# Fitting an antibody around the tail of an ACT domain protein

The last residue of this target, an ACT domain-containing protein from Peptoniphilus, is an isoleucine that reaches between the heavy chain (HC) and light chain (LC) of an antibody Fv. Every structure and binding effect here comes from computation, not measurement.

Target: MKAVINIVGKDKVGIVHKSTGLLVKYGINIVDINQTIIDGYFNMIMIVDISKMSGSFDDLIHDYGKLEREIEVKIKVMHEDIFNAMHII

Starting Fv: VH: QVQLQQSGPGLVKPSQTLSLTCGISGDSGSGSIEAWNWLRQSPSRGLEWLGRTFQYDEWFNDYAVSMKSRITINPDTSRNQFSLQLNSVTPEDTAVYYCARIRFSGGGFGEDPDPVWGRGTLVTVSS VL: QSVLTQPPSASGTPGQRVTISCSGSSSNIGYSDVNWYQQVPGKPPKLLIYYDDSRPSGVSDRFSGSKSGTSASLAISGLQSEDEADYYCEAWDIPTGDTVFGGGTKLTVL

Predicted starting complex, target first:
Amino acid sequence: MKAVINIVGKDKVGIVHKSTGLLVKYGINIVDINQTIIDGYFNMIMIVDISKMSGSFDDLIHDYGKLEREIEVKIKVMHEDIFNAMHII
Amino acid sequence: QVQLQQSGPGLVKPSQTLSLTCGISGDSGSGSIEAWNWLRQSPSRGLEWLGRTFQYDEWFNDYAVSMKSRITINPDTSRNQFSLQLNSVTPEDTAVYYCARIRFSGGGFGEDPDPVWGRGTLVTVSS
Amino acid sequence: QSVLTQPPSASGTPGQRVTISCSGSSSNIGYSDVNWYQQVPGKPPKLLIYYDDSRPSGVSDRFSGSKSGTSASLAISGLQSEDEADYYCEAWDIPTGDTVFGGGTKLTVL
Repeated sequence: MKAVINIVGKDKVGIVHKSTGLLVKYGINIVDINQTIIDGYFNMIMIVDISKMSGSFDDLIHDYGKLEREIEVKIKVMHEDIFNAMHII
Repeated sequence: QVQLQQSGPGLVKPSQTLSLTCGISGDSGSGSIEAWNWLRQSPSRGLEWLGRTFQYDEWFNDYAVSMKSRITINPDTSRNQFSLQLNSVTPEDTAVYYCARIRFSGGGFGEDPDPVWGRGTLVTVSS
Repeated sequence: QSVLTQPPSASGTPGQRVTISCSGSSSNIGYSDVNWYQQVPGKPPKLLIYYDDSRPSGVSDRFSGSKSGTSASLAISGLQSEDEADYYCEAWDIPTGDTVFGGGTKLTVL
């Protein structure tokens, strides 16, 4: 079972550290990570394995919501299945 | 029968803002999970996804990387509409623009997709 | 350039089976489910296949999808004149976070 975490905003020191730190808190492994910085805008997408995570997925979403406000970026956290459904048009 | 009605100008001058709206008529569904997309199509670039808006706990907008600095998509749920604004257009933005809504009638995301597309609006960017 | 590569054209005769390929990478087709769209001239695209191989209600079982590695394929069996259309593959692309389409394949029924 996997999730997608997308982080977008103005580039700031520590975005990668803080965002991946939440994964450590829940014991979540990164399956893939892609980062692009274009004209000072940070865009990162993480595919993570939540099959053995501690805590609940709702707790993870809540913690990323707090981080979103703390570092003033947009963070989207979804189960992989919801994400895959969303690109159907 | 559900239909998407697109409206907006067919001619826009370079450096101006392209604005389109898409309204939904004939819709009788309730409790459905939905996402709304804007796309465009031109002979030189083919079919391009521009962005989407949807609600999952909160409203999310996803924009194509190439468009992020210029694009805004806004839902207007009270009017059953959603809009596209694309700033600072150039002739390379000339295309047929489509709105599309995907609804999942099976009770969960990805279950029984029920897509509907607008008929398209040709927008020409020229002096 | 399209992130997903399709042949620009394909052809077949009525009753034949034709396939249309879509090539990508491990960061799009290799990860993402692939969707397919049919576009008849003068009309908007129509969802034909979702989740690699599923058909929406109302789509003929003559259409089938498959995926292997970083390539996807649309097959049309029992080819009919109304199948003459443009066909697009679509997937999510990890490096950009975008929904991306192939360049399209124009199918001619001879």

Numbering runs sequentially along each chain, not by an antibody scheme. Each variant is compared with the baseline, the best design so far.

## 1. HC R52S + HC F104L

HC R52, in CDR-H2, hydrogen-bonds to the backbone of target M86, and HC F104, in CDR-H3, rests on target A85. Is this pair predicted to reduce binding?

Result: Yes, it reduces it. HC L104 still meets target A85, but HC S52 makes no lasting contact and the pose shifts. Serine is probably too short, though either substitution could be responsible.

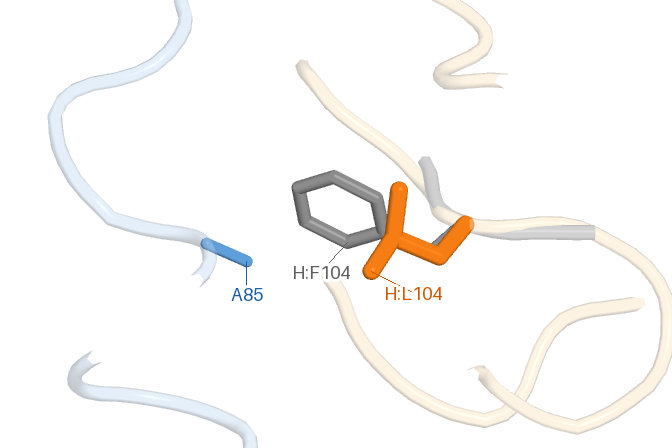
HC F104L beside target A85, with the old binder overlaid on the new pose (old side chain gray, new orange, target residues blue). Only one of the repeated predictions is pictured each time, with dashes for its possible hydrogen bonds; the text follows the consensus of the predictions, so the two can differ.

## 2. HC E58R

HC E58, in CDR-H2, sits near the equally negative target E68. Does arginine strengthen or weaken the modelled complex?

Result: Strengthens it, and this becomes the baseline. HC R58 forms a salt bridge with target E68 and hydrogen-bonds to the backbone of target I75. Turning repulsion into attraction likely explains the gain.

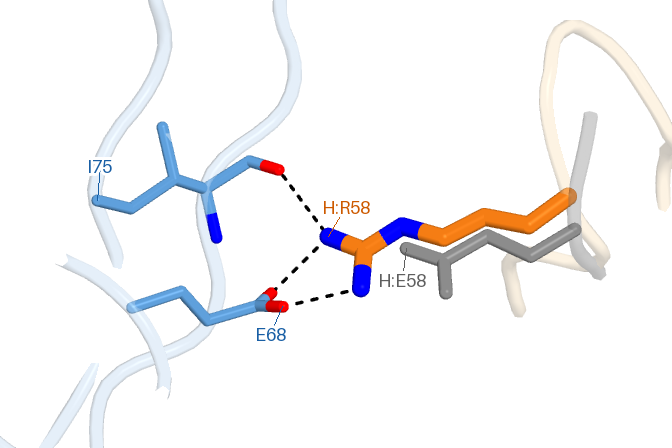
HC E58R with target E68 and I75.

## 3. HC F54Y + HC I102L + HC G108A

HC F54 lies against target K76, M78 and M86. In CDR-H3, HC I102 touches target I88 and HC G108 grazes target D81. Are these substitutions likely to harm predicted binding?

Result: Yes, likely harmful. HC Y54 hydrogen-bonds to target K76 and keeps both methionines, HC L102 keeps target I88, and HC A108 has no stable partner. These contacts reveal no clear culprit.

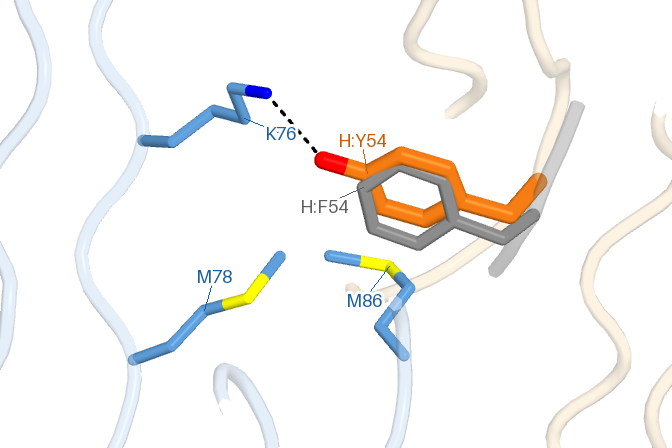
HC F54Y with target K76, M78 and M86.

## 4. HC R58E + LC Y31S

HC R58 holds target E68 and I75, while LC Y31, in CDR-L1, brushes target I45. Would this variant hurt the binder's predicted grip?

Result: Yes, it would weaken it. Neither new residue keeps a steady contact. Undoing the salt bridge from variant 2 is the probable cause, although the serine may contribute.

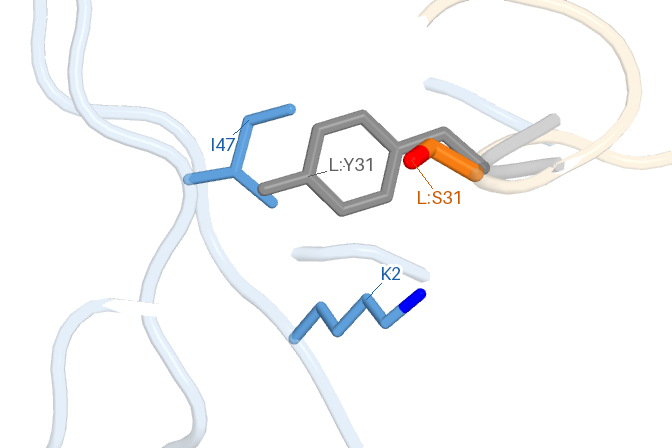
LC Y31S near target K2 and I47, with the old binder overlaid on the new pose.

## 5. HC F104W

HC F104 now touches target A85 and I88. Does tryptophan reduce predicted binding?

Result: No, binding holds, and the baseline stays. The larger ring meets the same residues, so extra bulk seems to add nothing.

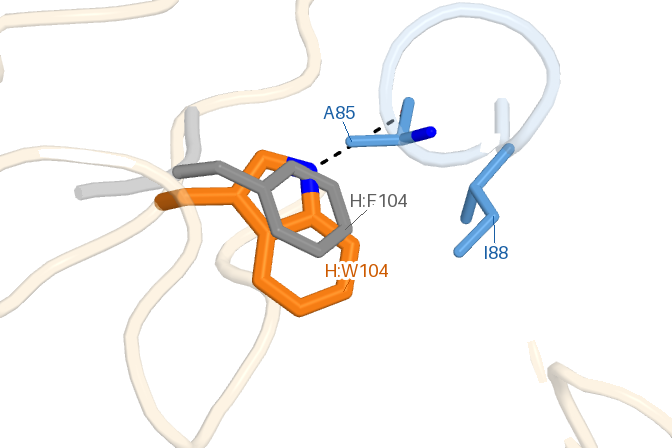
HC F104W with target A85 and I88.

## 6. HC F104E

Here the ring against target A85 and I88 gives way to an acid. Does that strengthen or weaken the computed complex?

Result: Does neither. HC E104 loses those contacts, but new ones elsewhere, including a hydrogen bond from HC Y56 to target H79, may compensate.

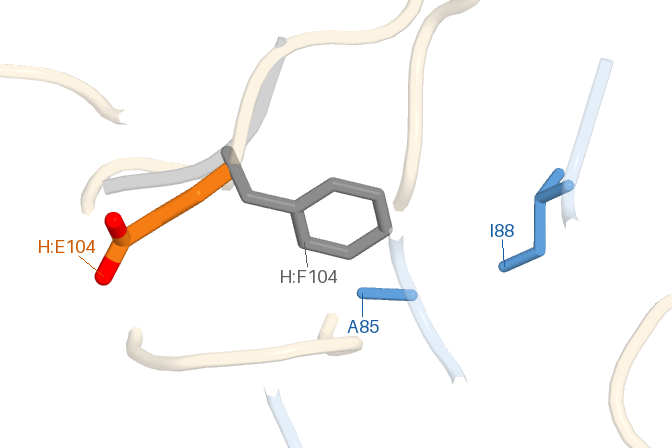
HC F104E near target A85 and I88.

## 7. LC W92T

LC W92, in CDR-L3, covers target I45, F83 and H87 and hydrogen-bonds to that histidine. Is threonine likely to harm predicted binding?

Result: No, likely neutral. LC T92 lets go of target I45 but retains the rest, suggesting that a large ring is dispensable.

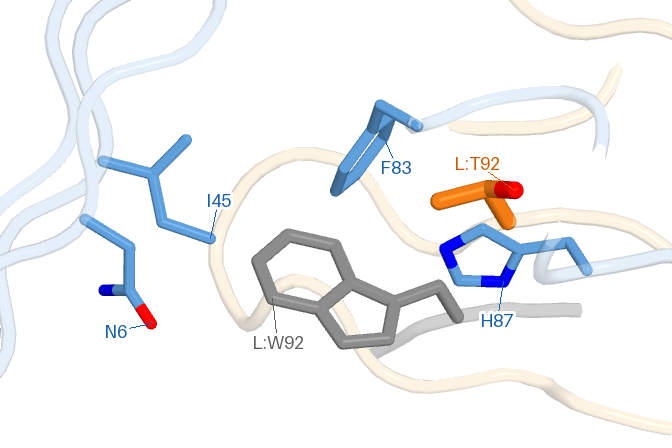
LC W92T with target N6, I45, F83 and H87.

## 8. HC G106I + LC W92F + LC T99D

HC G106, in CDR-H3, has no stable partner. LC W92 covers target I45, F83 and H87, and nearby LC T99 skims target H87 and I89. Would this variant hurt the modelled grip?

Result: No, it would improve it, and all three substitutions carry forward. LC F92 keeps the packing but drops the hydrogen bond to target H87. LC D99 forms one and also presses against target I89, while HC I106 grazes target I82. Aspartate plausibly suits the histidine, but its share of the gain is not isolated.

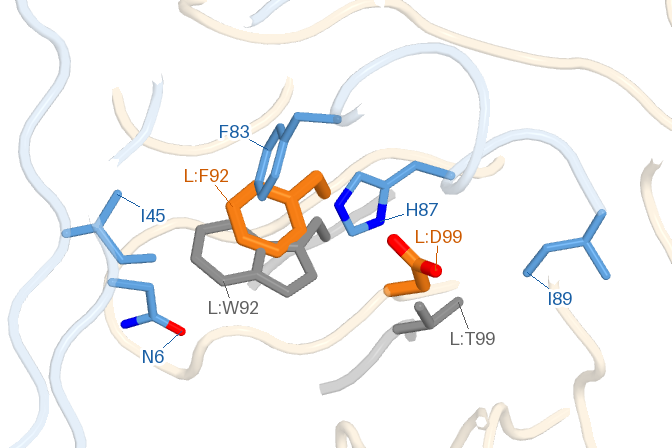
LC W92F + LC T99D with target N6, I45, F83, H87 and I89.

## 9. HC R52Y

HC R52 now only brushes target M86 and H87. Does tyrosine reduce predicted binding?

Result: Yes, it reduces it. HC Y52 settles on target M86, but HC W49 loses target I89 and LC N35 loses its hydrogen bond to the backbone of target H87. A rigid ring may disturb the tail's fit.

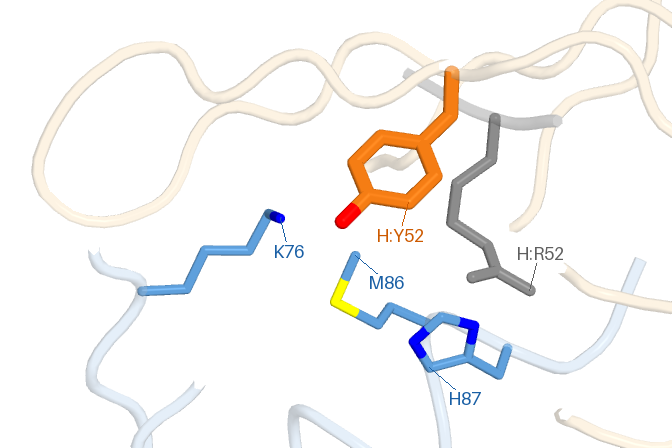
HC R52Y with target K76, M86 and H87.

## 10. LC Y50S

LC Y50, a framework residue, leans on target I88. Does serine strengthen or weaken the modelled complex?

Result: Does neither. LC S50 hardly reaches that isoleucine, so the ring's contact appears expendable.

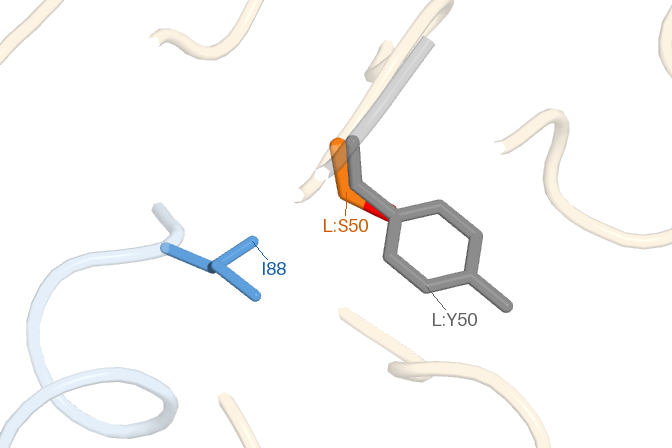
LC Y50S beside target I88.

## 11. HC Y56E + LC E90H + LC D99A

HC Y56, in CDR-H2, covers target M78 and I82 and hydrogen-bonds to target H79. LC E90 skims target H87 and I89, while LC D99 contacts both and hydrogen-bonds to the histidine. Is this set likely to harm predicted binding?

Result: Yes, likely very harmful. HC E56 and LC A99 keep only glancing contacts, though LC H90 meets target I89. Losing aromatic packing and both histidine hydrogen bonds together probably explains the large drop.

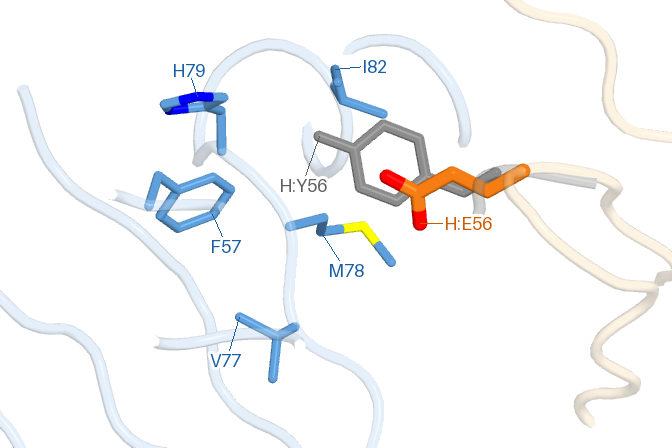
HC Y56E with target F57, V77, M78, H79 and I82.

## 12. HC R58W + HC F109D + LC Y51H

HC R58 binds target E68 and I75, HC F109 grazes target A85, and LC Y51, in CDR-L2, rests on target N84 and I88. Would this variant hurt the predicted grip?

Result: Yes, it would weaken it. Both new HC residues lack steady contacts, and LC H51 keeps only target I88. The lost salt bridge is again a suspect, though not the only one.

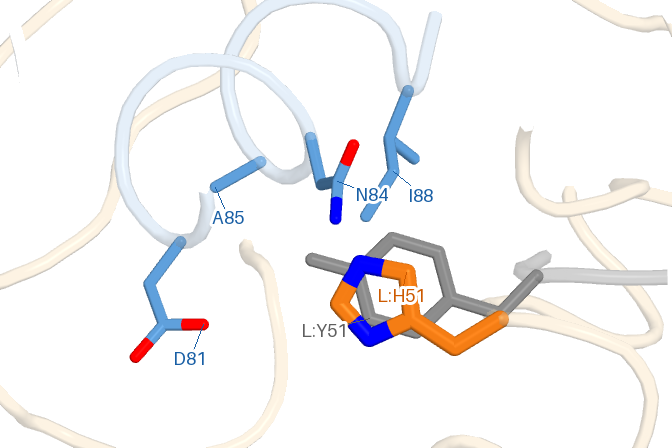
LC Y51H with target D81, N84, A85 and I88.

## 13. HC F104I

In the current baseline, HC F104 sits against target I82, A85 and M86. Does isoleucine reduce predicted binding?

Result: No, it increases it, giving a new baseline. HC I104 has the same partners, while HC R52 gains packing with target M86 and HC F54 with target K76. A compact, branched side chain may fit this helix better, although the position proved tolerant earlier.

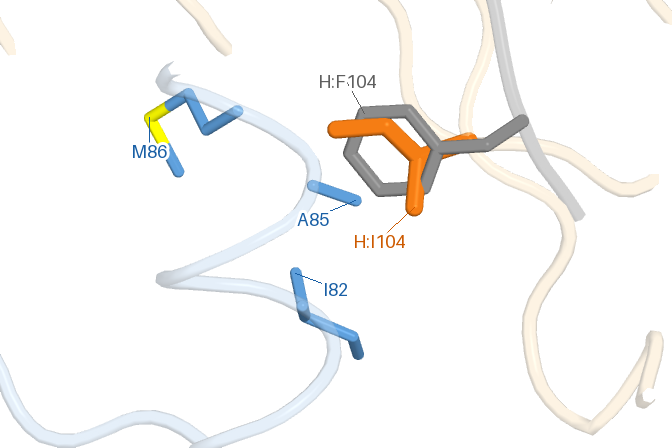
HC F104I with target I82, A85 and M86.

## 14. LC Y31K + LC I94Y

LC Y31 now lies on target D32. LC I94, in CDR-L3, touches target N34, and its backbone hydrogen-bonds to target N43. Does this pair strengthen or weaken the computed complex?

Result: Strengthens it, and both are kept. LC K31 forms a salt bridge with target D32 and a hydrogen bond to target N34. LC Y94 spreads across target N34, I45 and I47. Charge pairing and broader coverage of the strands could each help.

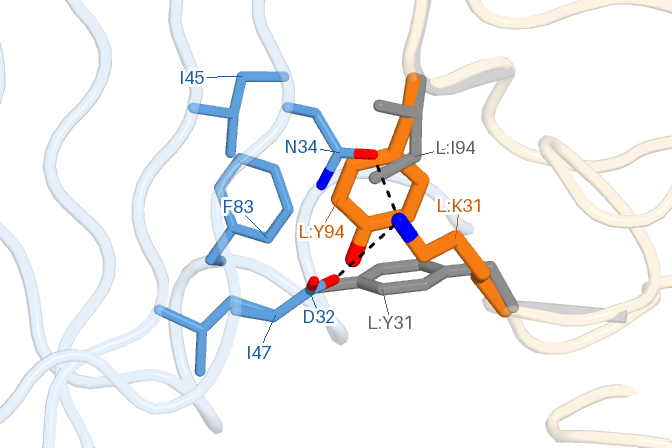
LC Y31K + LC I94Y with target D32, N34, I45, I47 and F83.

## 15. LC K31Y + LC D99H

LC K31 engages target D32 and N34, while LC D99 hydrogen-bonds to target H87 and touches target I89. Is replacing both likely to harm predicted binding?

Result: Yes, likely harmful. LC Y31 hydrogen-bonds to both partners but cannot form a salt bridge, and LC H99 packs without the hydrogen bond. Either loss could account for the decline.

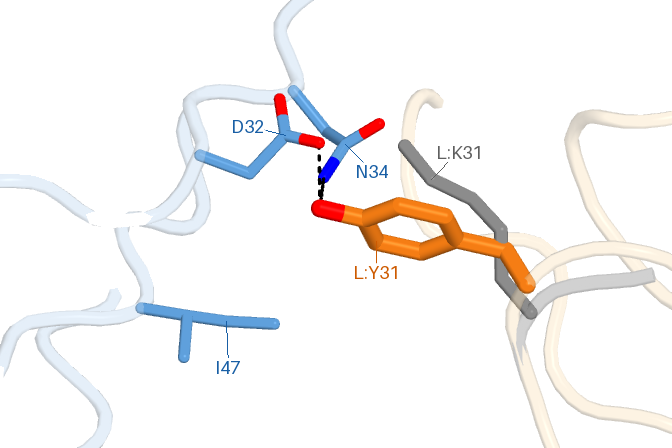
LC K31Y with target D32, N34 and I47.

## 16. HC F60Y

HC F60, in CDR-H2, lies along target K76. Would tyrosine hurt the modelled grip?

Result: No, binding should hold steady, leaving the baseline unchanged. The ring keeps its contact, and the added hydroxyl finds no target partner.

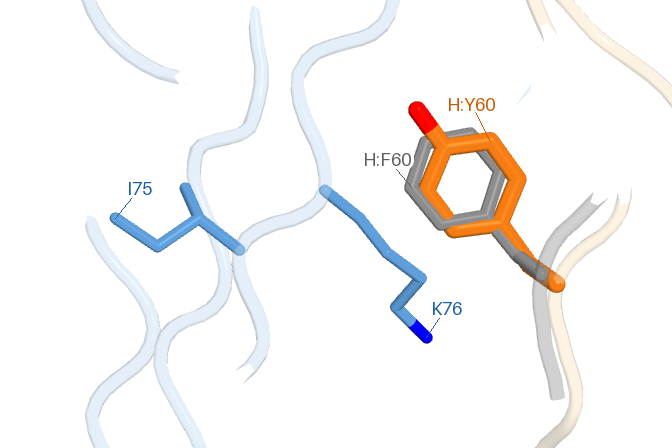
HC F60Y with target I75 and K76.

## 17. LC T96Q

LC T96, in CDR-L3, just reaches target I38 and N43. Does glutamine reduce predicted binding?

Result: No, binding holds. Contact remains faint, suggesting a peripheral position.

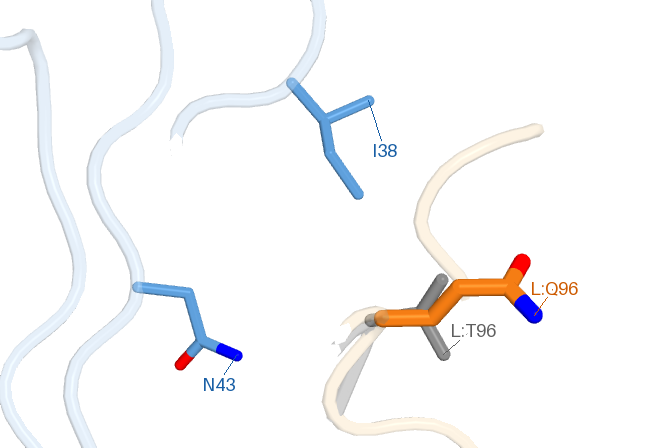
LC T96Q near target I38 and N43.

## 18. HC R58K + HC A100P + LC Y51N

HC R58 binds target E68 and I75, and HC A100 grazes target I89. LC Y51 touches target N84 and I88 and hydrogen-bonds to the backbone of target A85. Does this set strengthen or weaken the predicted complex?

Result: Does neither, so it is not kept. HC K58 preserves the salt bridge without the backbone bond, HC P100 meets target I89, and LC N51 only skims target I88. Positive charge may be what matters at HC 58, though gains and losses could be cancelling.

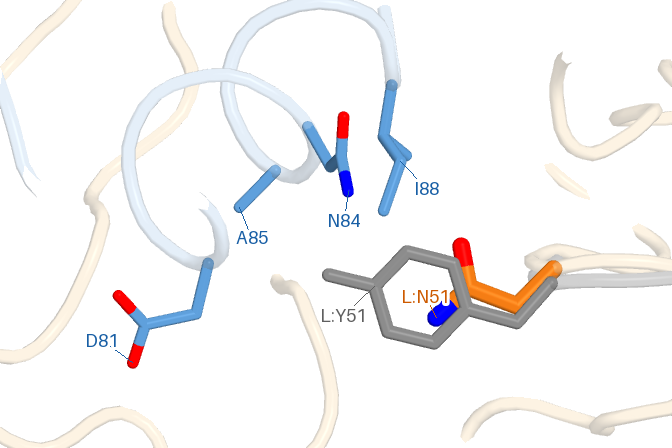
LC Y51N with target D81, N84, A85 and I88.

## What this target wants

The best design is variant 14, carrying HC E58R + F104I + G106I and LC Y31K + W92F + I94Y + T99D. It is predicted to bind far better than the start, with a confidently modelled interface.

Final Fv: VH: QVQLQQSGPGLVKPSQTLSLTCGISGDSGSGSIEAWNWLRQSPSRGLEWLGRTFQYDRWFNDYAVSMKSRITINPDTSRNQFSLQLNSVTPEDTAVYYCARIRISIGGFGEDPDPVWGRGTLVTVSS VL: QSVLTQPPSASGTPGQRVTISCSGSSSNIGKSDVNWYQQVPGKPPKLLIYYDDSRPSGVSDRFSGSKSGTSASLAISGLQSEDEADYYCEAFDYPTGDDVFGGGTKLTVL

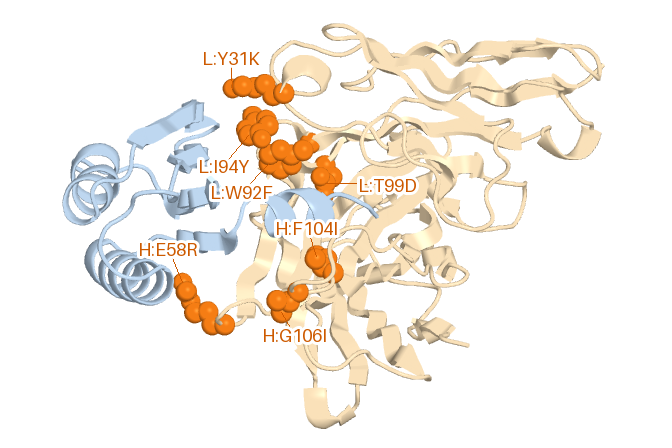
The final complex, with the target pale blue, the binder pale orange and side chains that differ from the start as orange spheres.

The predictions favor enclosing target I89 in a largely hydrophobic pocket, including HC L39, W49 and W117 and LC Y37 and F101, with a hydrogen-bond partner such as LC D99 for target H87. Around that anchor, they favor positive charges at HC 58 and LC 31, facing target E68 and D32.

Nonpolar surfaces complete the modelled fit: HC F54 and Y56 over target M78, HC I104 against target I82, A85 and M86, and LC F92 and Y94 over target I45. LC 50, LC 96 and HC 60 tolerate the substitutions tried.

The predictions argue against an acid at HC 58, tyrosine in place of HC R52, and giving up HC Y56, LC E90 and LC D99 together.